# Replacing side chains in a minibinder against ribosomal protein uS8

The surface that this binder covers on the small ribosomal subunit protein uS8 of Pyrobaculum neutrophilum is built from strands, a helix and neighbouring loops. It mixes hydrophobic, polar and charged side chains.

Target sequence: MVMLDLLSNALIQIKNAEAMGKRQVAIWPVNKLIYYTLRVLQRHGYVGEVEYIDDGRGGKYVVQLLGKINDIGPIKPRYPVKYREIVQWEQKFLPARQIGILVISTNQGVMSHVEAKEKKIGGVLLAYVY

Starting binder, a helical protein of 80 residues: MKELKKVVKKFFDKVFKKGFPKNPKEIKKRLKKFEKAVKKEAGDSKEGQELIRIIRKVIKNPSLELFPEKLLEINADFNQ

Predicted starting complex, target first:
Amino acid sequence: MVMLDLLSNALIQIKNAEAMGKRQVAIWPVNKLIYYTLRVLQRHGYVGEVEYIDDGRGGKYVVQLLGKINDIGPIKPRYPVKYREIVQWEQKFLPARQIGILVISTNQGVMSHVEAKEKKIGGVLLAYVY
Amino acid sequence: MKELKKVVKKFFDKVFKKGFPKNPKEIKKRLKKFEKAVKKEAGDSKEGQELIRIIRKVIKNPSLELFPEKLLEINADFNQ
């Protein structure tokens, strides 16, 4: 059985499109975890508008690209981290203090490591972007 | 789906508050306990059976994918 990782595929699609200088990228196949991740990216200014298109085949997201992403990728394996451990992972994946974000799946939703630190909650690391 | 969501959130609550083991033997022990809870609360549902299958796959090879997308999607609280 082949295990499908849609989030990793979506992040790679964004990375490739940004590297090519495209103004937008269509992401498919999709799931809700991808949508929640895109909302975090949008909230932090890494992507622009996200439009859902119902194509009768499960849908796709069209994401406006702002040229603001230097690198983006999945974090594998998916590490569960406590609140107090977030700084160690920040240092591992991000180029400098206060540069970039980690995307974290928490019991209060998918959010950035900055938001998770403010709420003093942990989660599962999904992605980095800077 | 309501009962499954509660079991999944309880599992992750323990993970985020107390940590998750790095030892494969302890990982398998935690996942077997989680599987048992899913069986008890949602074992008769299609969604519960699918999650049980996913958990068993991780138990068999914990280096493959510790937190599959389906598990995380359920925990993201997208159902009310």

On the target, the strands supply Ser105, Val110, Val124 and Leu126, the helix supplies Lys32, Leu33 and Tyr36, and the loops supply Asp5, Lys76, Arg78, Pro80, Thr106, Asn107 and Gly109. The binder meets this surface with its first and fourth helices.

Every structure and binding outcome here is computed, not measured. Each design is made from, and compared with, the best one so far, called the reference.

## Glutamine in place of Glu69

Glu69, on the binder's fourth helix, forms a salt bridge with target Arg78, lies near the like-charged Asp5, touches Leu33, and hydrogen-bonds to Asn31 and the backbone of Leu6 and Leu7. The binder with glutamine here is predicted to underperform the reference.

Glutamine keeps the hydrogen bonds but loses the salt bridge and some packing. Attraction to Arg78 seems to outweigh any repulsion from Asp5.

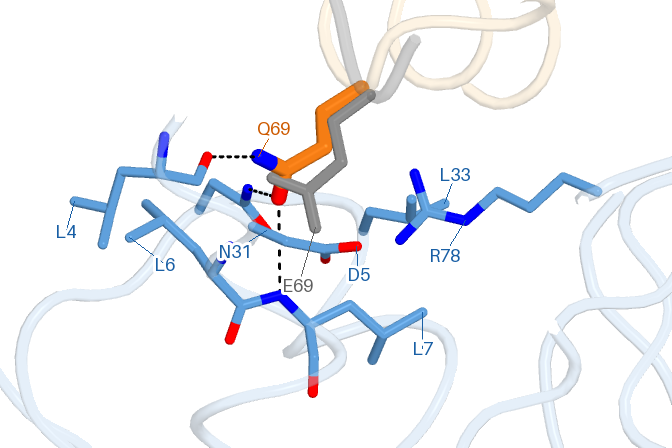
Glutamine (orange) in place of Glu69 (gray), with target residues including Asp5, Asn31 and Arg78 in blue. Dashes in these pictures mark polar contacts in a single prediction; only those that persist from model to model count as bonds in the text.

## Phenylalanine in place of Glu69

An aromatic ring now replaces the glutamate that pairs with target Arg78. With this replacement, predicted affinity falls steeply.

The binder has no reliable placement on the target. The ring offers neither charge nor hydrogen bonds, which probably suits this polar site poorly.

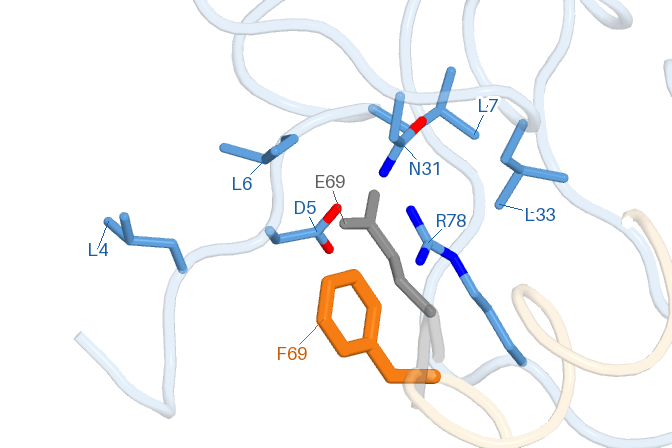
Phenylalanine in place of Glu69, near target Asp5, Asn31 and Arg78.

## Tyrosine in place of Gly19

Gly19 sits in a binder loop and only grazes target Lys82. Modelled binding by the tyrosine variant trails far behind that of the reference.

No dependable complex emerges, so contacts cannot explain the loss. Glycine allows backbone angles that other residues resist, and the loop may need them.

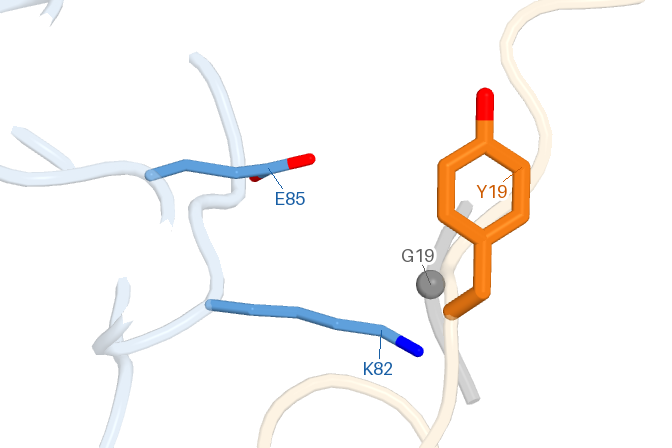
Tyrosine in place of Gly19, near target Lys82 and Glu85.

## Methionine in place of Leu64, glycine in place of Phe78

Neither Leu64, in a binder loop, nor Phe78, on the fourth helix, touches the target consistently. Where both replacements are made, computed affinity drops sharply.

The binder's position becomes uncertain. Glycine may destabilize the helix and remove internal packing, but its effect cannot be separated from the methionine's.

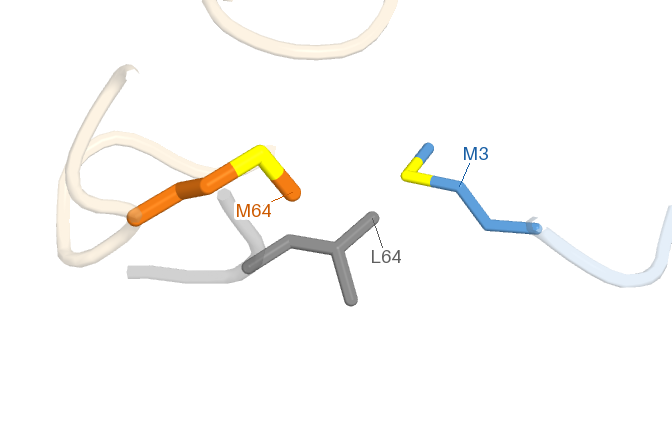
Methionine in place of Leu64, near target Met3, with the variant laid onto the reference's pose.

## Alanine in place of Leu64, leucine in place of Phe67

Binder Leu64 has no regular target partner, whereas Phe67 rests against target Arg78, Pro80 and Val124 and makes a backbone hydrogen bond to Arg78. Judged against the reference, this variant's predicted hold is looser.

Its bound arrangement is unresolved. Both side chains shrink, so lost packing at either position is a plausible cause.

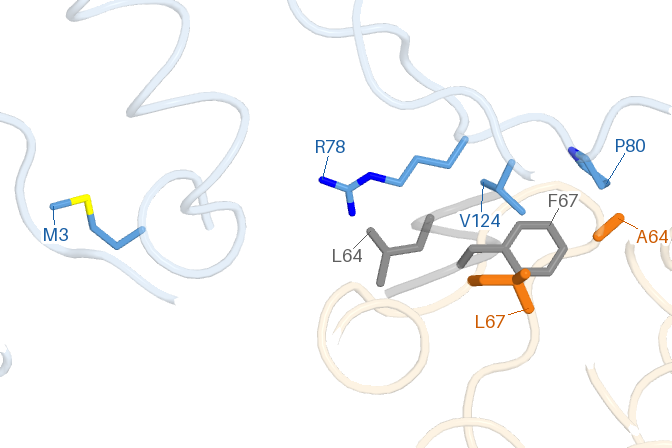
Leucine in place of Phe67 and alanine in place of Leu64, with target Met3, Arg78, Pro80 and Val124.

## Glutamine in place of Leu72

Leu72, on the binder's fourth helix, lies against target Leu33 and Val124. The glutamine variant is expected to bind much less strongly.

It finds no convincing fit. An amide pressed against this hydrophobic patch would probably shed water without gaining enough hydrogen bonds in return.

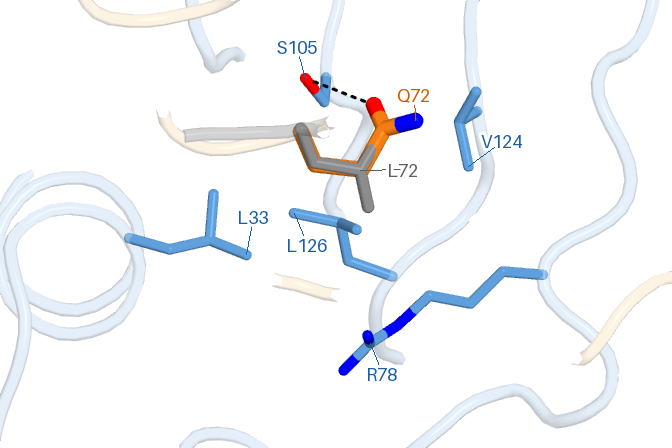
Glutamine in place of Leu72, near target Leu33, Val124 and Leu126.

## Isoleucine in place of Phe12, glutamate in place of Lys39

Phe12, on the binder's first helix, brushes target Asn107 and Val124, while Lys39, on the second, makes no lasting target contact. The binder with both replacements is predicted to outbind the reference, and it becomes the new reference.

Neither new residue steadily touches the target, but the binder shifts. Its Asp13 gains a hydrogen bond to target Asn107, and its Phe20 meets Arg78 and Val124. Its Val15 leaves target Pro80, and its Phe67 loses the hydrogen bond to Arg78. The benefit looks indirect and could come from either replacement.

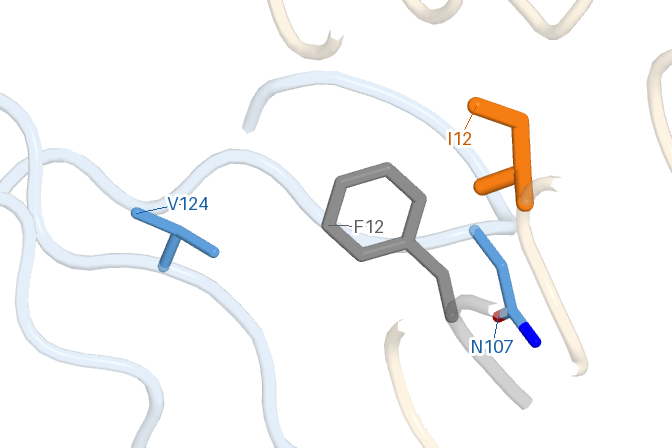
Isoleucine in place of Phe12, near target Asn107 and Val124.

## Tryptophan in place of Leu72

In the shifted reference, binder Leu72 nestles among target Arg78, Val124 and Leu126. With tryptophan here, computed affinity falls a long way.

No trustworthy placement is found. Tryptophan is largely hydrophobic, but its rigid double ring is probably too big for the space.

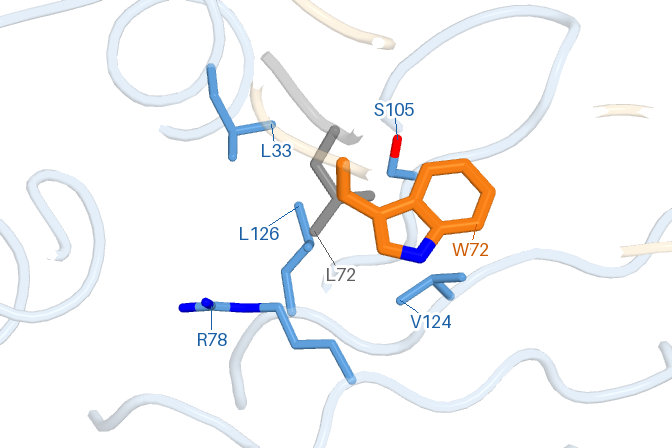
Tryptophan in place of Leu72, near target Arg78, Val124 and Leu126.

## Methionine in place of Phe16, threonine in place of Asn79

Phe16, on the binder's first helix, covers target Thr106, Asn107 and Val124, while Asn79, in its tail, skims target Asn107 through Gly109. Predicted binding by this variant resembles that of the reference, which is retained.

Met16 lies against target Pro80, Gly123 and Val124, and Thr79 only brushes Asn107. A long, flexible hydrophobic side chain can apparently stand in for the ring.

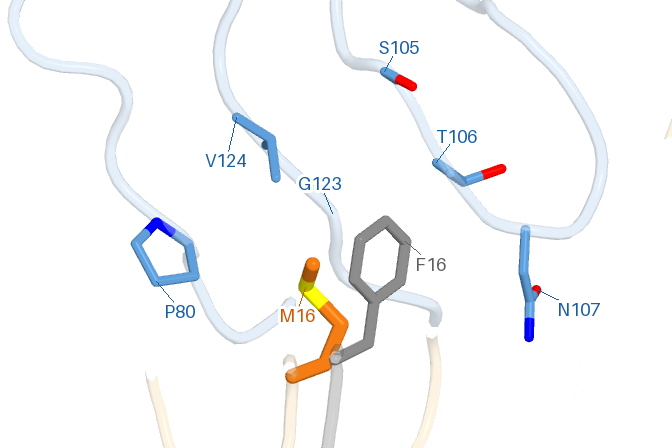
Methionine in place of Phe16, near target Pro80, Asn107 and Val124.

## Leucine in place of Glu69, valine in place of Ala76

Binder Glu69 now forms salt bridges with target Lys76 and Arg78, and binder Ala76 touches target Lys32 and Leu33. Where both are replaced, modelled affinity slips a great deal.

Leu69 keeps only a contact with target Asp5, while Val76 adds one with Tyr36. The lost salt bridges are the likelier cause, although valine, a poorer helix former than alanine, may contribute.

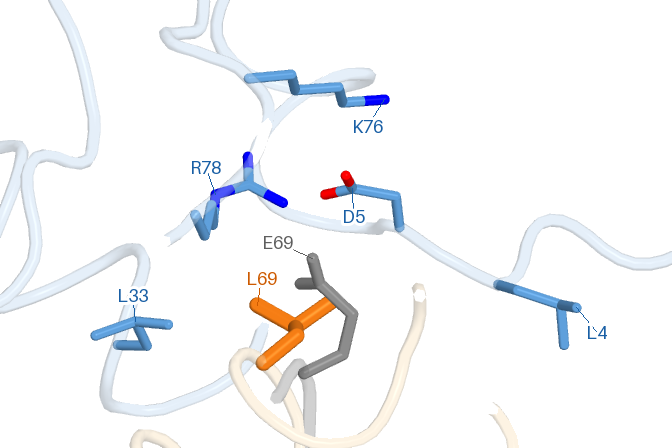
Leucine in place of Glu69, near target Asp5, Lys76 and Arg78.

## Leucine in place of Asn75

Asn75, on the binder's fourth helix, hydrogen-bonds to target Ser105 and the backbone of Thr106. Against the reference, the leucine variant's computed hold is far looser.

Leucine merely leans on target Asn107, and the binder shifts, drawing its Phe20 away from Arg78 and Val124. Leucine is close to asparagine in size, so the amide's hydrogen bonds probably help set the binder's position.

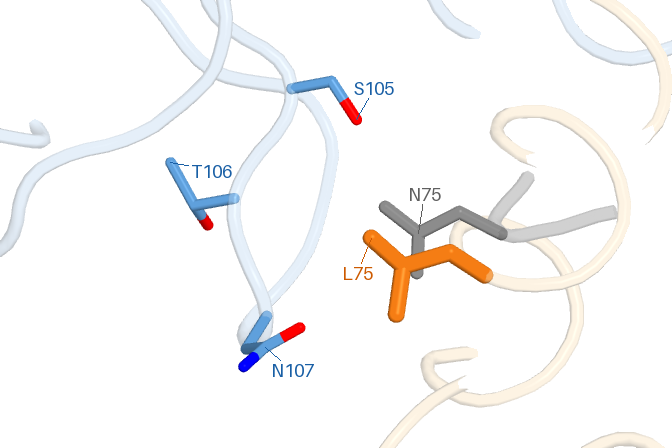
Leucine in place of Asn75, near target Ser105, Thr106 and Asn107.

## Arginine in place of Glu69

This replacement reverses the charge of binder Glu69, which sits beside the target's acidic Asp5 and pairs with its basic Lys76 and Arg78. The variant is expected to bind less strongly.

Arginine lies along target Met3, Leu4 and Asp5 and hydrogen-bonds to the Leu4 backbone. These contacts apparently do not repay the lost salt bridges.

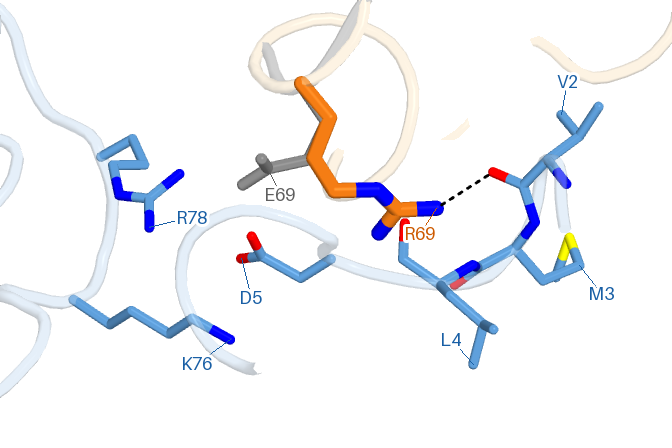
Arginine in place of Glu69, near target Met3, Leu4, Asp5, Lys76 and Arg78.

## Aspartate in place of Glu69, glutamine in place of Asn79

Binder Glu69, the partner of target Lys76 and Arg78, is shortened, and binder Asn79, lightly touching Asn107 through Gly109, is lengthened. This design is predicted to underperform the reference.

Asp69 pairs with Lys76 but not Arg78. Gln79 reaches target Tyr36 and Gly109, while binder Gln80 loses Tyr36. The shorter acid may be responsible, but this design alone cannot show that.

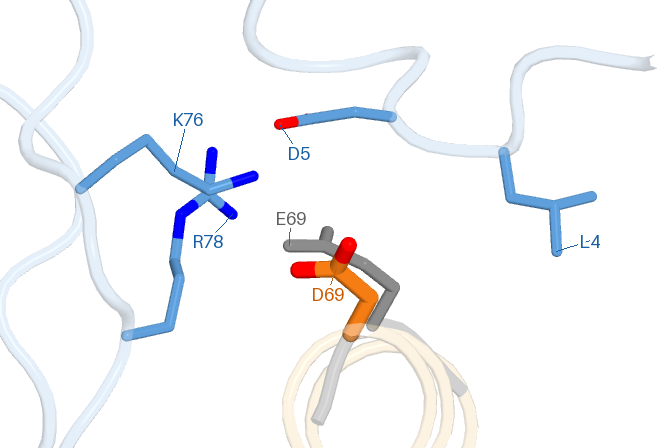
Aspartate in place of Glu69, near target Asp5, Lys76 and Arg78.

## Aspartate in place of Glu69, alone

Here the only change is to shorten the binder glutamate that bridges target Lys76 and Arg78. With aspartate, predicted affinity falls.

Both salt bridges survive this time, although binder Phe20 loses contact with Arg78. Charge alone therefore seems insufficient, and glutamate's extra methylene may allow better pairing geometry.

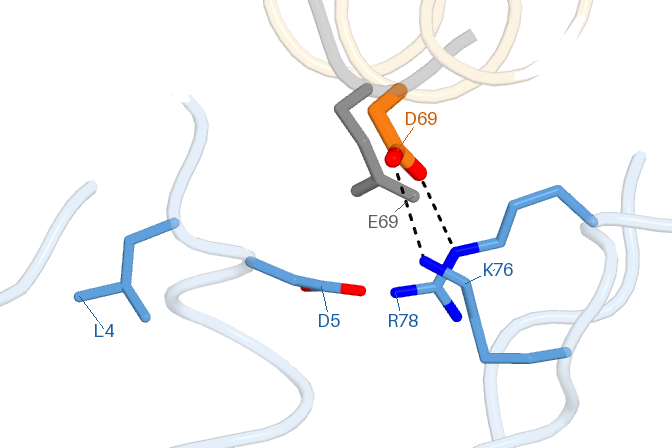
Aspartate alone in place of Glu69, near target Leu4, Asp5, Lys76 and Arg78.

## Histidine in place of Leu72

Histidine replaces the binder leucine seated against target Arg78, Val124 and Leu126. Computed binding by this variant lags far behind that of the reference.

The complex has no well-defined arrangement. A flat, polar ring is probably a poor match for the target's aliphatic side chains.

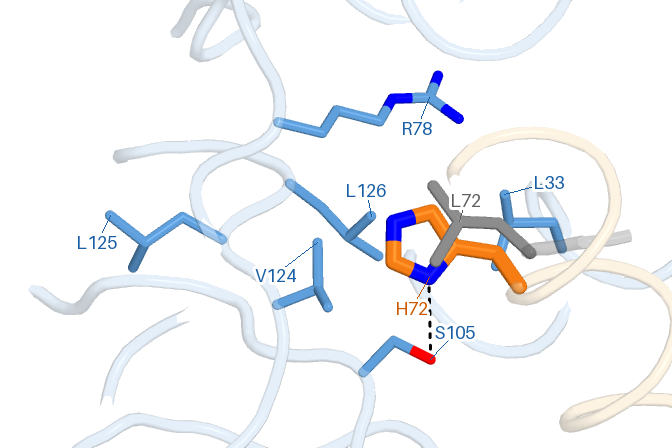
Histidine in place of Leu72, near target Leu33, Arg78, Val124 and Leu126.

## Glutamine in place of Glu73

Glu73, on the binder's fourth helix, makes only glancing contact with target Asn31 in the reference. Where glutamine replaces it, modelled affinity climbs, and the replacement is carried forward.

Gln73 has no steady target partner. Binder Ala76 gains contact with target Tyr36, while some packing on Arg78 and Asp5 disappears, so the contacts do not clearly explain the gain. Removing an unpaired charge from the edge of the interface may help.

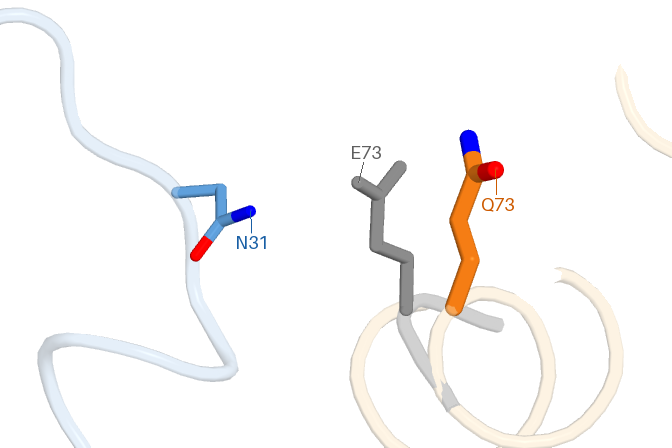
Glutamine in place of Glu73, near target Asn31.

## Isoleucine in place of Leu72

Binder Leu72, still against target Arg78, Val124 and Leu126, is exchanged for its isomer. Judged against the reference, this variant's predicted hold is firmer, and it becomes the reference in turn.

Isoleucine keeps those partners and adds target Leu33 and Ser105, while binder Pro68 and Glu69 settle against Arg78. Branching nearer the backbone seems to fit the same hydrophobic volume more snugly into the site.

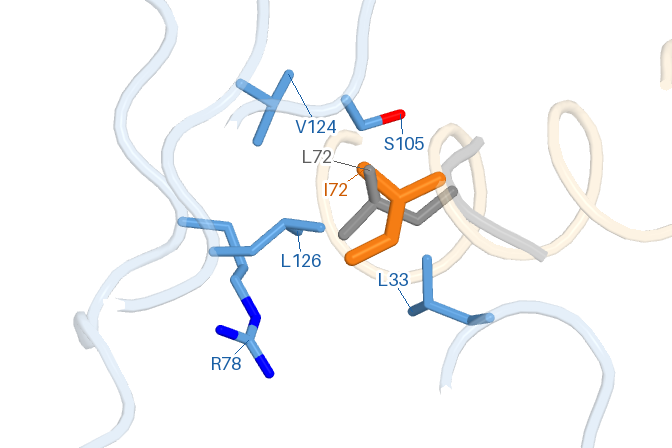
Isoleucine in place of Leu72, near target Leu33, Arg78, Ser105, Val124 and Leu126.

## Valine in place of Phe16, arginine in place of Lys17

Binder Phe16 spans target Thr106, Asn107 and Val124, and its neighbour Lys17 just reaches Asn107. The double variant is expected to bind far less strongly.

The binder shifts, with Val16 on target Gly122 and Gly123 and Arg17 grazing Lys82. Binder Asp13 loses its hydrogen bond to Asn107. Valine may be too short to do the ring's job, though an effect of arginine cannot be excluded.

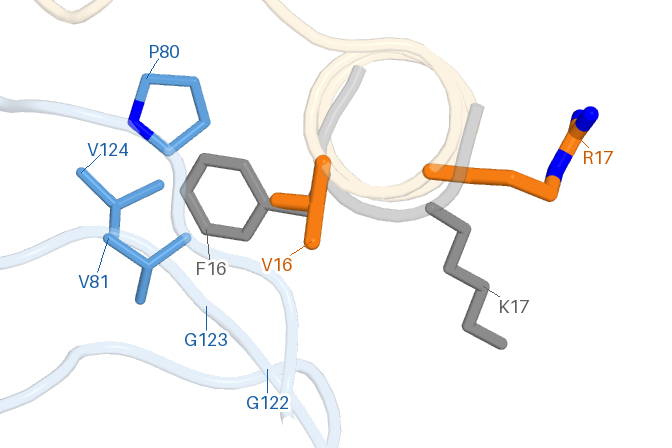
Valine in place of Phe16 and arginine in place of Lys17, near target Pro80, Gly122, Gly123 and Val124, with the old binder laid onto the new pose.

## Asparagine in place of Phe16, serine in place of Ala76

Binder Phe16 covers target Thr106, Asn107 and Val124, and binder Ala76 meets target Lys32, Leu33 and Tyr36. The binder with both replacements is predicted to underperform the reference by a wide margin.

Asn16 only skims the target, whereas Ser76 keeps Leu33 and Tyr36. Lost hydrophobic packing at position 16 is the likelier explanation, but neither replacement is tested alone.

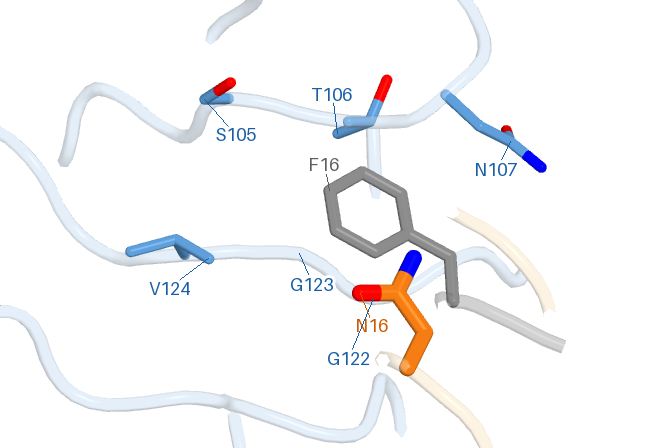
Asparagine in place of Phe16, near target Thr106, Asn107 and Val124.

## The resulting design

The best design has isoleucine in place of Phe12, glutamate in place of Lys39, isoleucine in place of Leu72 and glutamine in place of Glu73. It is predicted to bind far better than the starting binder, and its interface is modelled with confidence.

Final sequence: MKELKKVVKKFIDKVFKKGFPKNPKEIKKRLKKFEKAVEKEAGDSKEGQELIRIIRKVIKNPSLELFPEKLIQINADFNQ

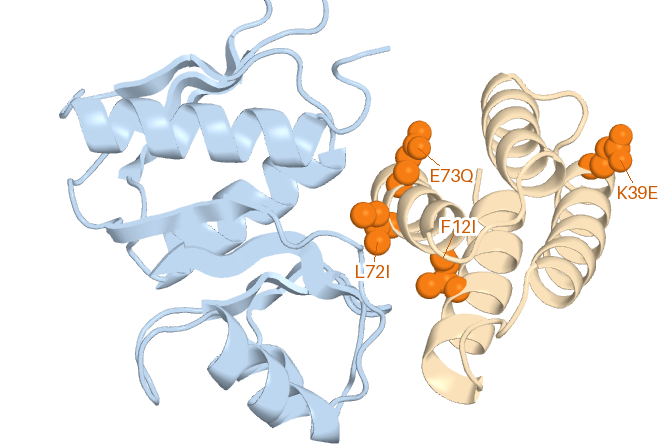
The whole final complex, with the target pale blue, the binder pale orange and the side chains that differ from the start as orange spheres.

## What this target wants from a binder

The predictions favor well-fitted hydrophobic side chains around target Val124. Binder position 72 does best with isoleucine, followed by leucine, while glutamine, histidine and tryptophan fare much worse. Position 16 appears to need a large hydrophobic residue, either phenylalanine or methionine, although every replacement there comes paired with another.

They also favor specific polar partners: glutamate at binder position 69 for target Lys76 and Arg78, and asparagine at 75 for target Ser105 and Thr106. Even aspartate falls short at 69, and designs with hydrophobic residues at either position suffer large predicted losses. Around these, binder Ile12 and Asp13 meet target Asn107, binder Phe20 covers Pro80 and Val124, and binder Ala76 rests against the target's helix.

Beyond the main contacts, the predictions prefer glutamine to glutamate at binder position 73, and they favor Ile12 and Glu39 as a pair. They argue against tyrosine at 19 and against the paired replacements tried at 64 with 67 or 78, so a residue that scarcely touches the target should not be assumed free to change.